Replacements in a minibinder against L-threonylcarbamoyladenylate synthase

The target is L-threonylcarbamoyladenylate synthase from a Candidatus Rokubacteria bacterium: MARRSPPRWKTARGASPTSSSRAADEAVATAVVRVDPVAPDERVLGEAARVLRRGGLVAFPTETFYGLGAAALDRGAVRRVFEVKDRPASMPLLVLVDSETMVRRVASDIPARARELMARHWPGALTLVLRAAAGVPAELTSGTGTVGVRLPAHATARALVRALGAPVTAPSANPTGAEPPTTAGAVLAHFGDALDLVLDGGPTPGGAASTVVDVTVDPPRVIRQGAITLGS

The starting design is a 73-residue minibinder: MPFGIPEYTEPEQLSEGDVYNLIKNLAEEVAKTGAFEELKEEVERLDNPKLKEFFEFVARKVEKRLEEMRRRQ

The predicted pose of the binder on its target:
Amino acid sequence: MARRSPPRWKTARGASPTSSSRAADEAVATAVVRVDPVAPDERVLGEAARVLRRGGLVAFPTETFYGLGAAALDRGAVRRVFEVKDRPASMPLLVLVDSETMVRRVASDIPARARELMARHWPGALTLVLRAAAGVPAELTSGTGTVGVRLPAHATARALVRALGAPVTAPSANPTGAEPPTTAGAVLAHFGDALDLVLDGGPTPGGAASTVVDVTVDPPRVIRQGAITLGS
Amino acid sequence: MPFGIPEYTEPEQLSEGDVYNLIKNLAEEVAKTGAFEELKEEVERLDNPKLKEFFEFVARKVEKRLEEMRRRQ
């Protein structure tokens, strides 16, 4: 098979100085790459995973809004998420995972009740708050010792996490206090060239945020009621 | 002051949309009343450090939004 041309984001970097000019004032243009939201191209996901591995920021579609991704276990990348979003330190980030095995990368304990909720609602718009594992950056948890975790329903979001092989942050891809975006165009309108890559999977539906359940307590406590209703 | 900042607010429970609507609604109220200094005084009186940090952020965003609203006139 003939080797494809590099993705647009690689060719869009132009003549911008590289490592010797990491001064914060120089912007590199954000690459925008189209992705099939149902059957995302593995080569595109591989390139996005490489961006994440080097501490880059990737916006990507989810089942609600576009999310702003960083490798969740990379403290420097997590700090960049807070910086570009102007996010208060008091607002912890949730992370996306691709499996219960990956949950163990961010959680020190998975109660039986949490596994029951995972089986019924994942993939889907349920976030579980679990006790954080030692490797989880304190910035991500806002010092709470807990982490919100979700296995996303959107095929591109799941595939991105799988391609990285590690959890990915997923606050909505907007400055904190601005409207959460449902298109790649809205992400770009928010951030200009502050991000490294936008995966354009077309419009997302918006809607209610995920339901958030604290499973560090027994019985579990609903912190925020969203799209998923837990049984009576 | 008509704002009455709810000291029981838990910022970690707010969605991105909740924060957006909070800032939008406060900016609209301040635009009607002119009571931005009163908002800042309420924030200053908060005792909970996490809550105070969050509402200092909210107040900055309200002020920025008010400035943008004035420039468009």

The site consists largely of target loops, including Asp86 to Pro92 and Pro171 to Pro180, flanked by helical Lys85 and a strand bearing Arg221, Ile223 and Arg224. The binder meets it with an N-terminal loop and its first and third helices. All structures and outcomes here come from computation, and no affinity has been measured.

The P11L, Y20V mutant is set against the starting design, and its predicted binding is indistinguishable. In the binder's loop, Leu11 rests on target Ser90, which proline only grazed. On the first helix, Val20 still covers target Gly177 and Ala178 but lacks the tyrosine's reach to Glu179. Gains and losses may cancel, and neither replacement is kept.

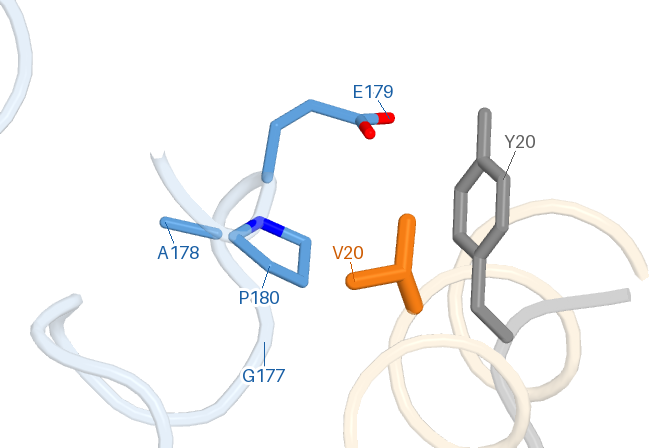
Y20V beside target Gly177 to Pro180, with the old side chain gray, the new one orange and target residues blue. Only one of the repeated predictions is pictured each time, with dashes for its possible hydrogen bonds; the discussion ignores those that don't recur across predictions.

With E12N, the binder is predicted to hold the target as before. Glutamate and asparagine at this loop position both lie against target Pro92, so the charge seems dispensable in this setting. The starting design remains the current lead.

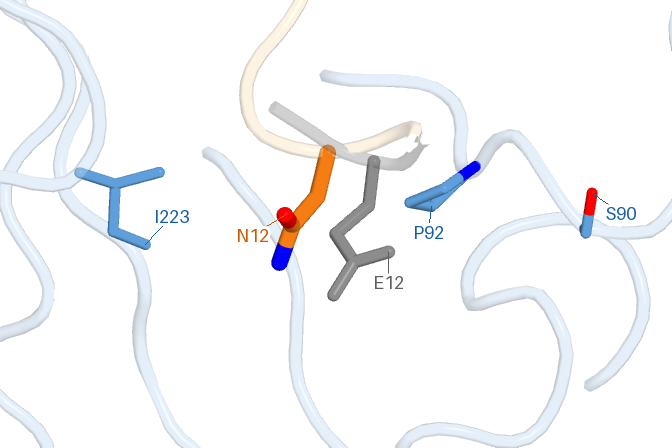
E12N with target Ser90, Pro92 and Ile223.

Introduced together, F57L and K61Y are a large setback for predicted binding. On the binder's third helix, Phe57 lay against target Asp86, Pro88 and Thr176, while Lys61 formed a salt bridge with Asp86. The mutant cannot be placed reliably, so its contacts are unknown. It gives up both an aromatic ring and a complementary charge, either of which could matter.

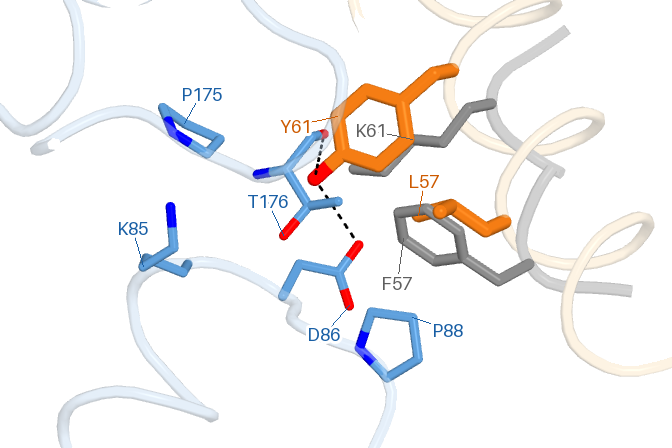
F57L and K61Y near target Asp86, Pro88 and Thr176.

The complex bearing F54Y and F57W is likely far looser than that of the current lead. Also on the third helix, Tyr54 keeps target Met91 but loses Pro88, and Trp57 keeps Pro88 and Thr176 but loses Asp86. Larger, more polar rings may fit poorly here, though their effects cannot be separated.

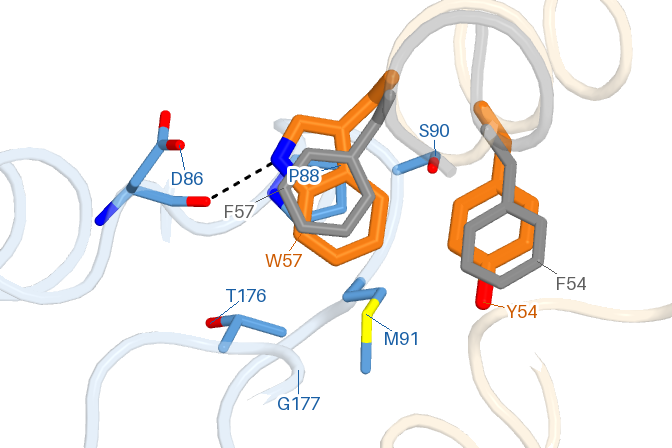
F54Y and F57W near target Asp86, Pro88, Met91 and Thr176.

The Q13Y mutant is predicted to be the stronger binder. Gln13, in the binder's loop, touched only target Ile223. Tyrosine adds Pro92, Val129 and Val212, along with a backbone hydrogen bond to Arg224, and its ring probably helps by covering this nonpolar patch. Binder Glu10 also gains a salt bridge with target Arg221, and binder Tyr20 reaches target Pro180, while binder Val19 and Lys50 lose contact. This mutant becomes the current lead.

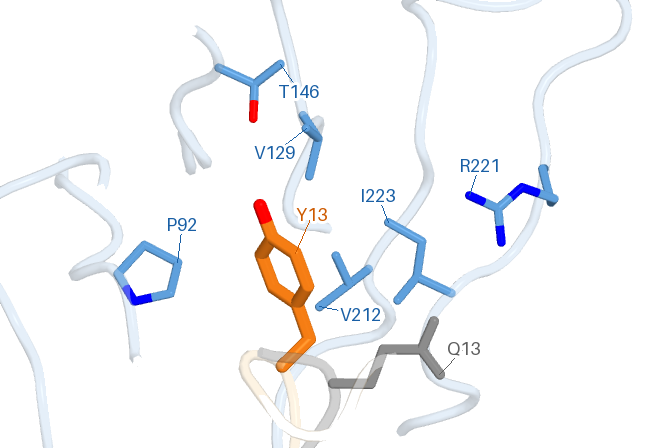
Q13Y among target Pro92, Val129, Val212 and Ile223.

Set against the current lead, the E10Y, E12N mutant shows inferior predicted binding. Loop residue Glu10 paired with target Arg221 and leaned on Ile223, whereas Tyr10 finds no stable partner in this model. Binder Asn12 stays on target Pro92. The lost salt bridge is one possible cause, but either replacement could be responsible.

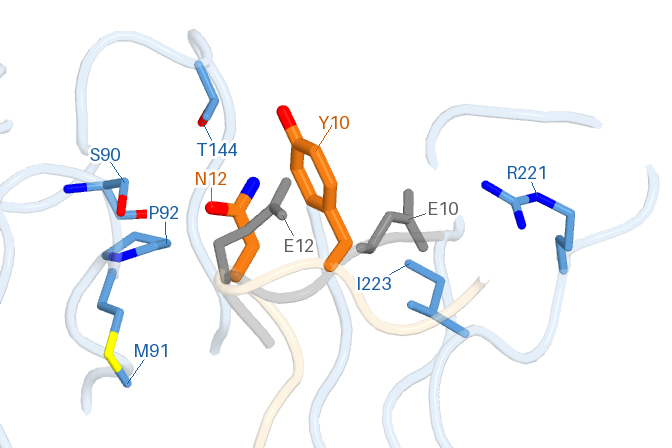
E10Y and E12N near target Pro92, Arg221 and Ile223.

With F57L alone, the binder is expected to hold the target more loosely. Leucine meets target Pro88 and Thr176, just as phenylalanine does in the current lead, so the list of partners does not explain the drop. A flat ring may cover the proline better than a smaller, branched side chain.

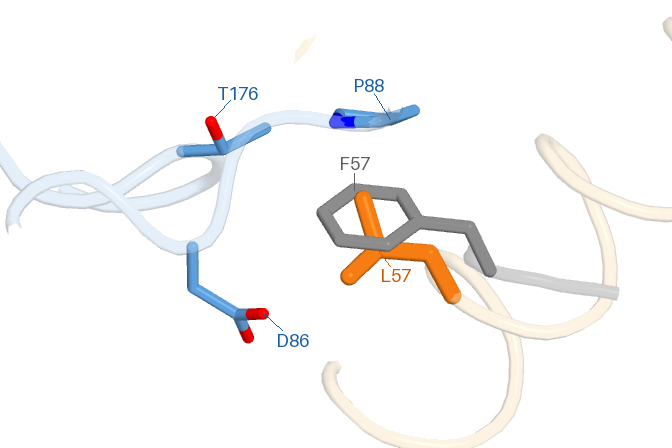
F57L with target Asp86, Pro88 and Thr176.

Introduced into the current lead, E16W is a severe setback for predicted binding. Glu16, on the binder's first helix, forms salt bridges with target Lys85 and Arg87, hydrogen-bonds to Asn174 and touches Ser172. Tryptophan gives all this up to lie against target Phe65 and Pro180, and binder Tyr13 slips off target Pro92. A bulky, uncharged ring appears ill suited to this polar, positively charged spot.

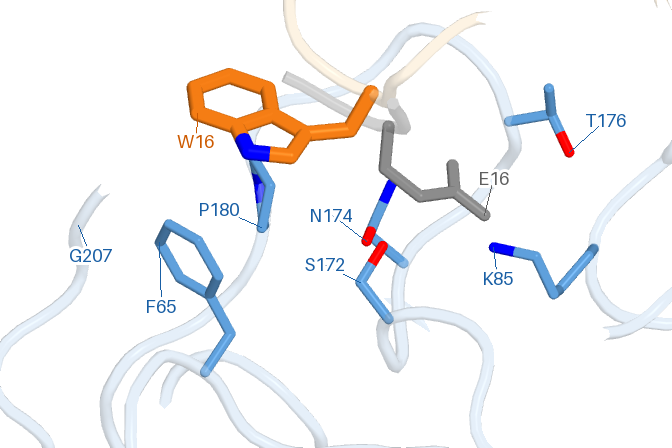
E16W near target Phe65, Lys85, Ser172, Asn174 and Pro180.

The complex bearing P11M and E16S is likely looser than that of the current lead. Binder Met11 only brushes target Ser90 and Met91. Binder Ser16 hydrogen-bonds to target Ser172 and touches Pro180, but the salt bridges are gone. The missing charge is the more plausible cause, although it is not tested alone.

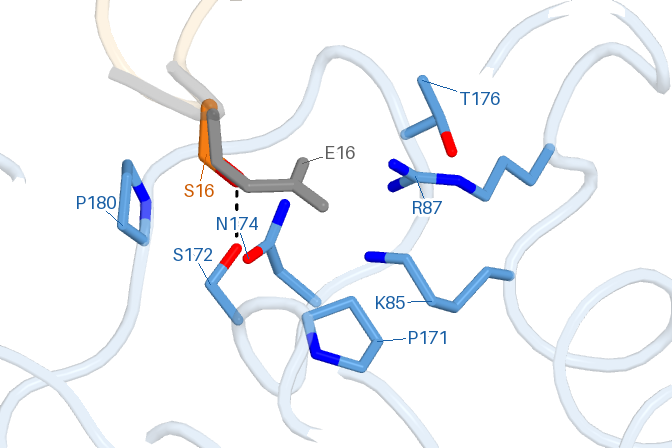
E16S near target Lys85, Arg87, Ser172 and Pro180.

The Y20R, K61Y mutant is predicted to be much the weaker binder, and no reliable placement emerges for it. It removes the binder's ring from target Gly177 to Pro180 and the lysine from target Asp86. Both mutants containing K61Y lose a dependable binding mode, which casts suspicion on that replacement, but each carries a second change.

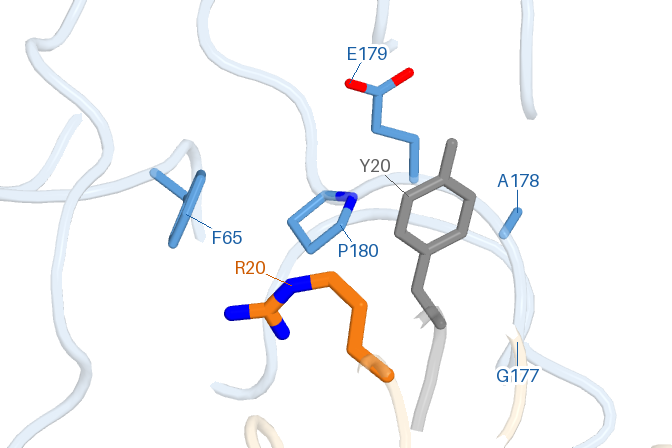
Y20R, laid onto the earlier design's pose, beside target Gly177 to Pro180.

Compared with the current lead, the E12L, E16Q mutant has inferior predicted binding. Binder Leu12 keeps target Pro92 and adds Ser90. Binder Gln16 still touches target Ser172, but offers Lys85 only a hydrogen bond and loses Arg87 and Asn174. Since glutamine is nearly the size of glutamate, this again suggests that charge matters, with Leu12 as a confounder.

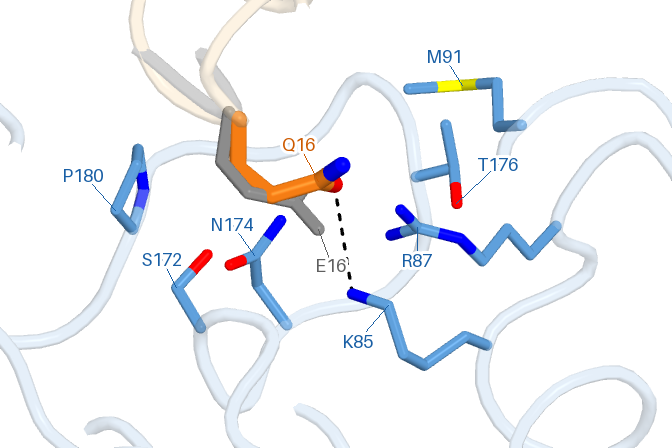
E16Q near target Lys85, Arg87, Ser172 and Asn174.

Once E10Y and D18Q are adopted, the binder is predicted to hold the target more tightly. This time Tyr10 lies against target Arg221 and Ile223 and hydrogen-bonds to the arginine, replacing the glutamate's salt bridge. On the first helix, Gln18 skims target Arg224 as aspartate did. The contacts point toward the tyrosine, yet it fared differently alongside E12N, so its value may depend on its companions. Both replacements enter the current lead.

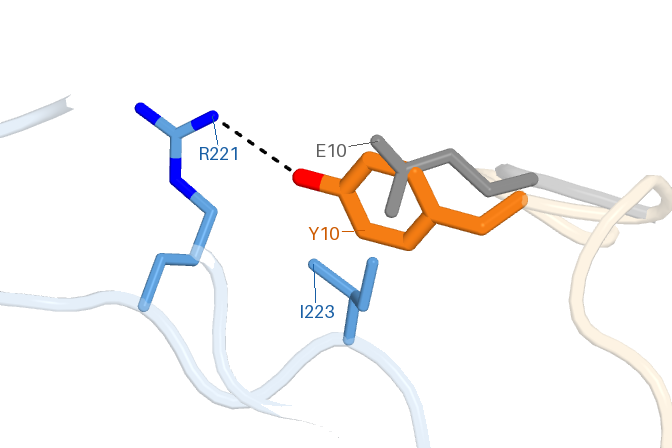
E10Y with target Arg221 and Ile223.

Introduced together, the reversions Y10E and Y13Q are a setback for predicted binding. Binder Glu10 makes no lasting contact. Binder Gln13 keeps target Ile223 but loses the tyrosine's contacts with Pro92, Leu94, Val129 and Arg224, and binder Glu16 loses its hydrogen bond to target Asn174. This fits the idea that aromatic rings anchor the loop, and both tyrosines stay.

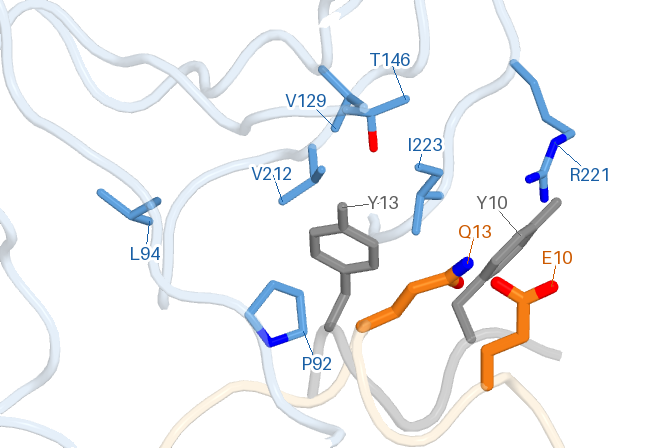
Y10E and Y13Q near target Pro92, Leu94, Val129, Arg221 and Ile223.

The complex bearing E16D and E29K is likely tighter than that of the current lead. Binder Asp16 keeps the salt bridge with target Lys85 and hydrogen-bonds to both the backbone and side chain of Ser172, while giving up Arg87 and Asn174. A shorter acid may fit this spot more neatly. Position 29, further along the first helix, has no stable target contact with either residue, but an indirect or electrostatic contribution remains possible. The pair is carried forward.

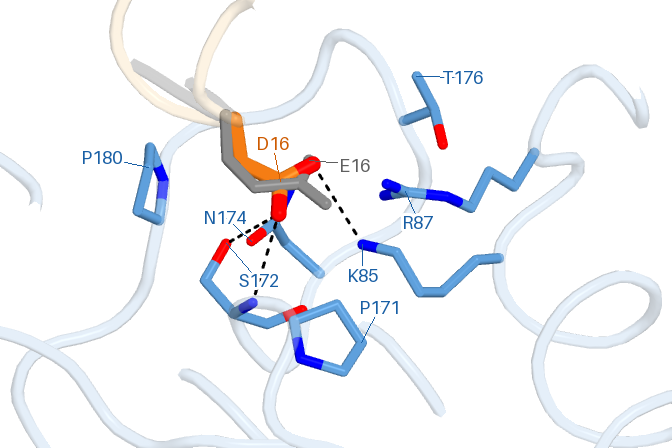
E16D near target Lys85, Arg87, Ser172 and Asn174.

The F54N mutant is predicted to be by far the weaker binder. In the current lead, Phe54 only grazes target Met91, and asparagine even adds a hydrogen bond to Ser90, so the contacts do not account for the loss. The phenyl ring may instead support the binder's own helix packing, a role that a small polar residue would fill poorly.

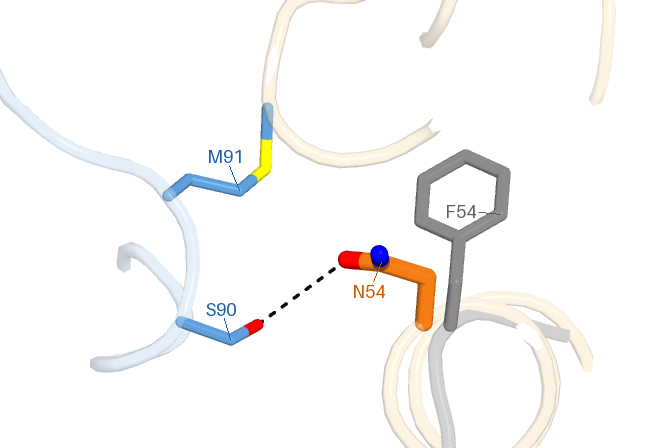
F54N with target Ser90 and Met91.

When E12N is set against the current lead, its predicted binding is inferior. Binder Glu12 now rests on target Met91 as well as Pro92, and the shorter asparagine reaches only Pro92. That lost reach may explain why a replacement that was neutral in the starting design is costly here. Glutamate stays.

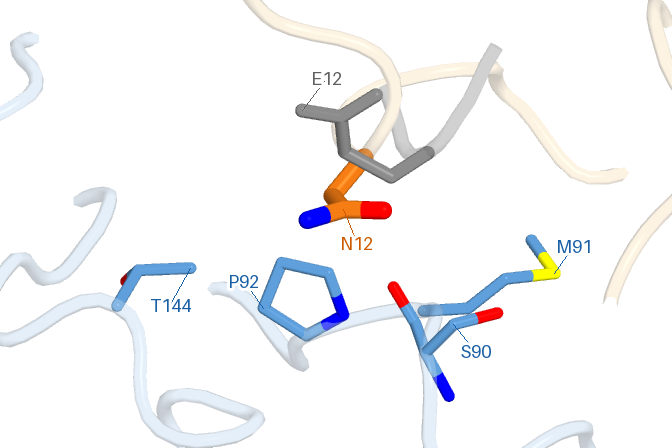
E12N with target Ser90, Met91 and Pro92.

The best design overall carries E10Y, Q13Y, E16D, D18Q and E29K. Its interface is modelled with confidence, and its predicted binding is far better than that of the starting design. Its sequence is: MPFGIPEYTYPEYLSDGQVYNLIKNLAEKVAKTGAFEELKEEVERLDNPKLKEFFEFVARKVEKRLEEMRRRQ

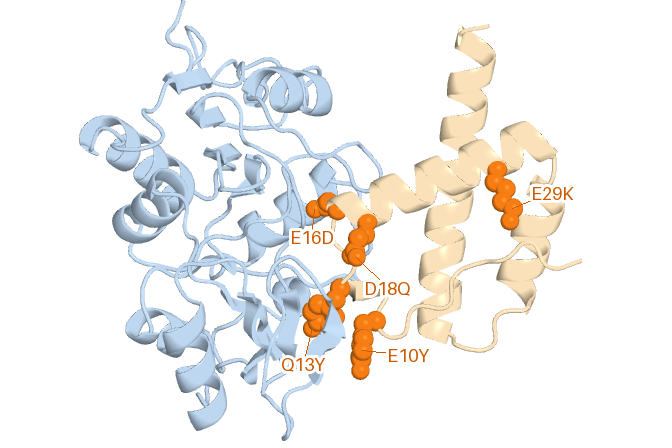
The whole final complex, with the target pale blue, the binder pale orange and side chains that differ from the start as orange spheres.

The predictions favor a binder with tyrosine at position 13, covering target Pro92, Leu94, Val129 and Ile223, and an acid at position 16, paired with target Lys85. Aspartate, which also hydrogen-bonds to target Ser172, is the preferred acid, at least alongside Lys29. Tyrosine at binder position 10, against target Ile223, is favored in the company of Gln18, and Glu12 is worth keeping for its reach to target Met91 and Pro92. Binder Tyr20 covers target Gly177 to Pro180, although valine is tolerated there in an early mutant with Leu11.

On the third helix, the predictions favor Phe57 over target Pro88 and Thr176, Phe54 despite its slight contact, and, less certainly, Lys61 opposite target Asp86. They argue against uncharged or bulky residues at binder position 16, against leucine at 57 or asparagine at 54, against enlarging both phenylalanines together, and against combinations that put tyrosine at 61.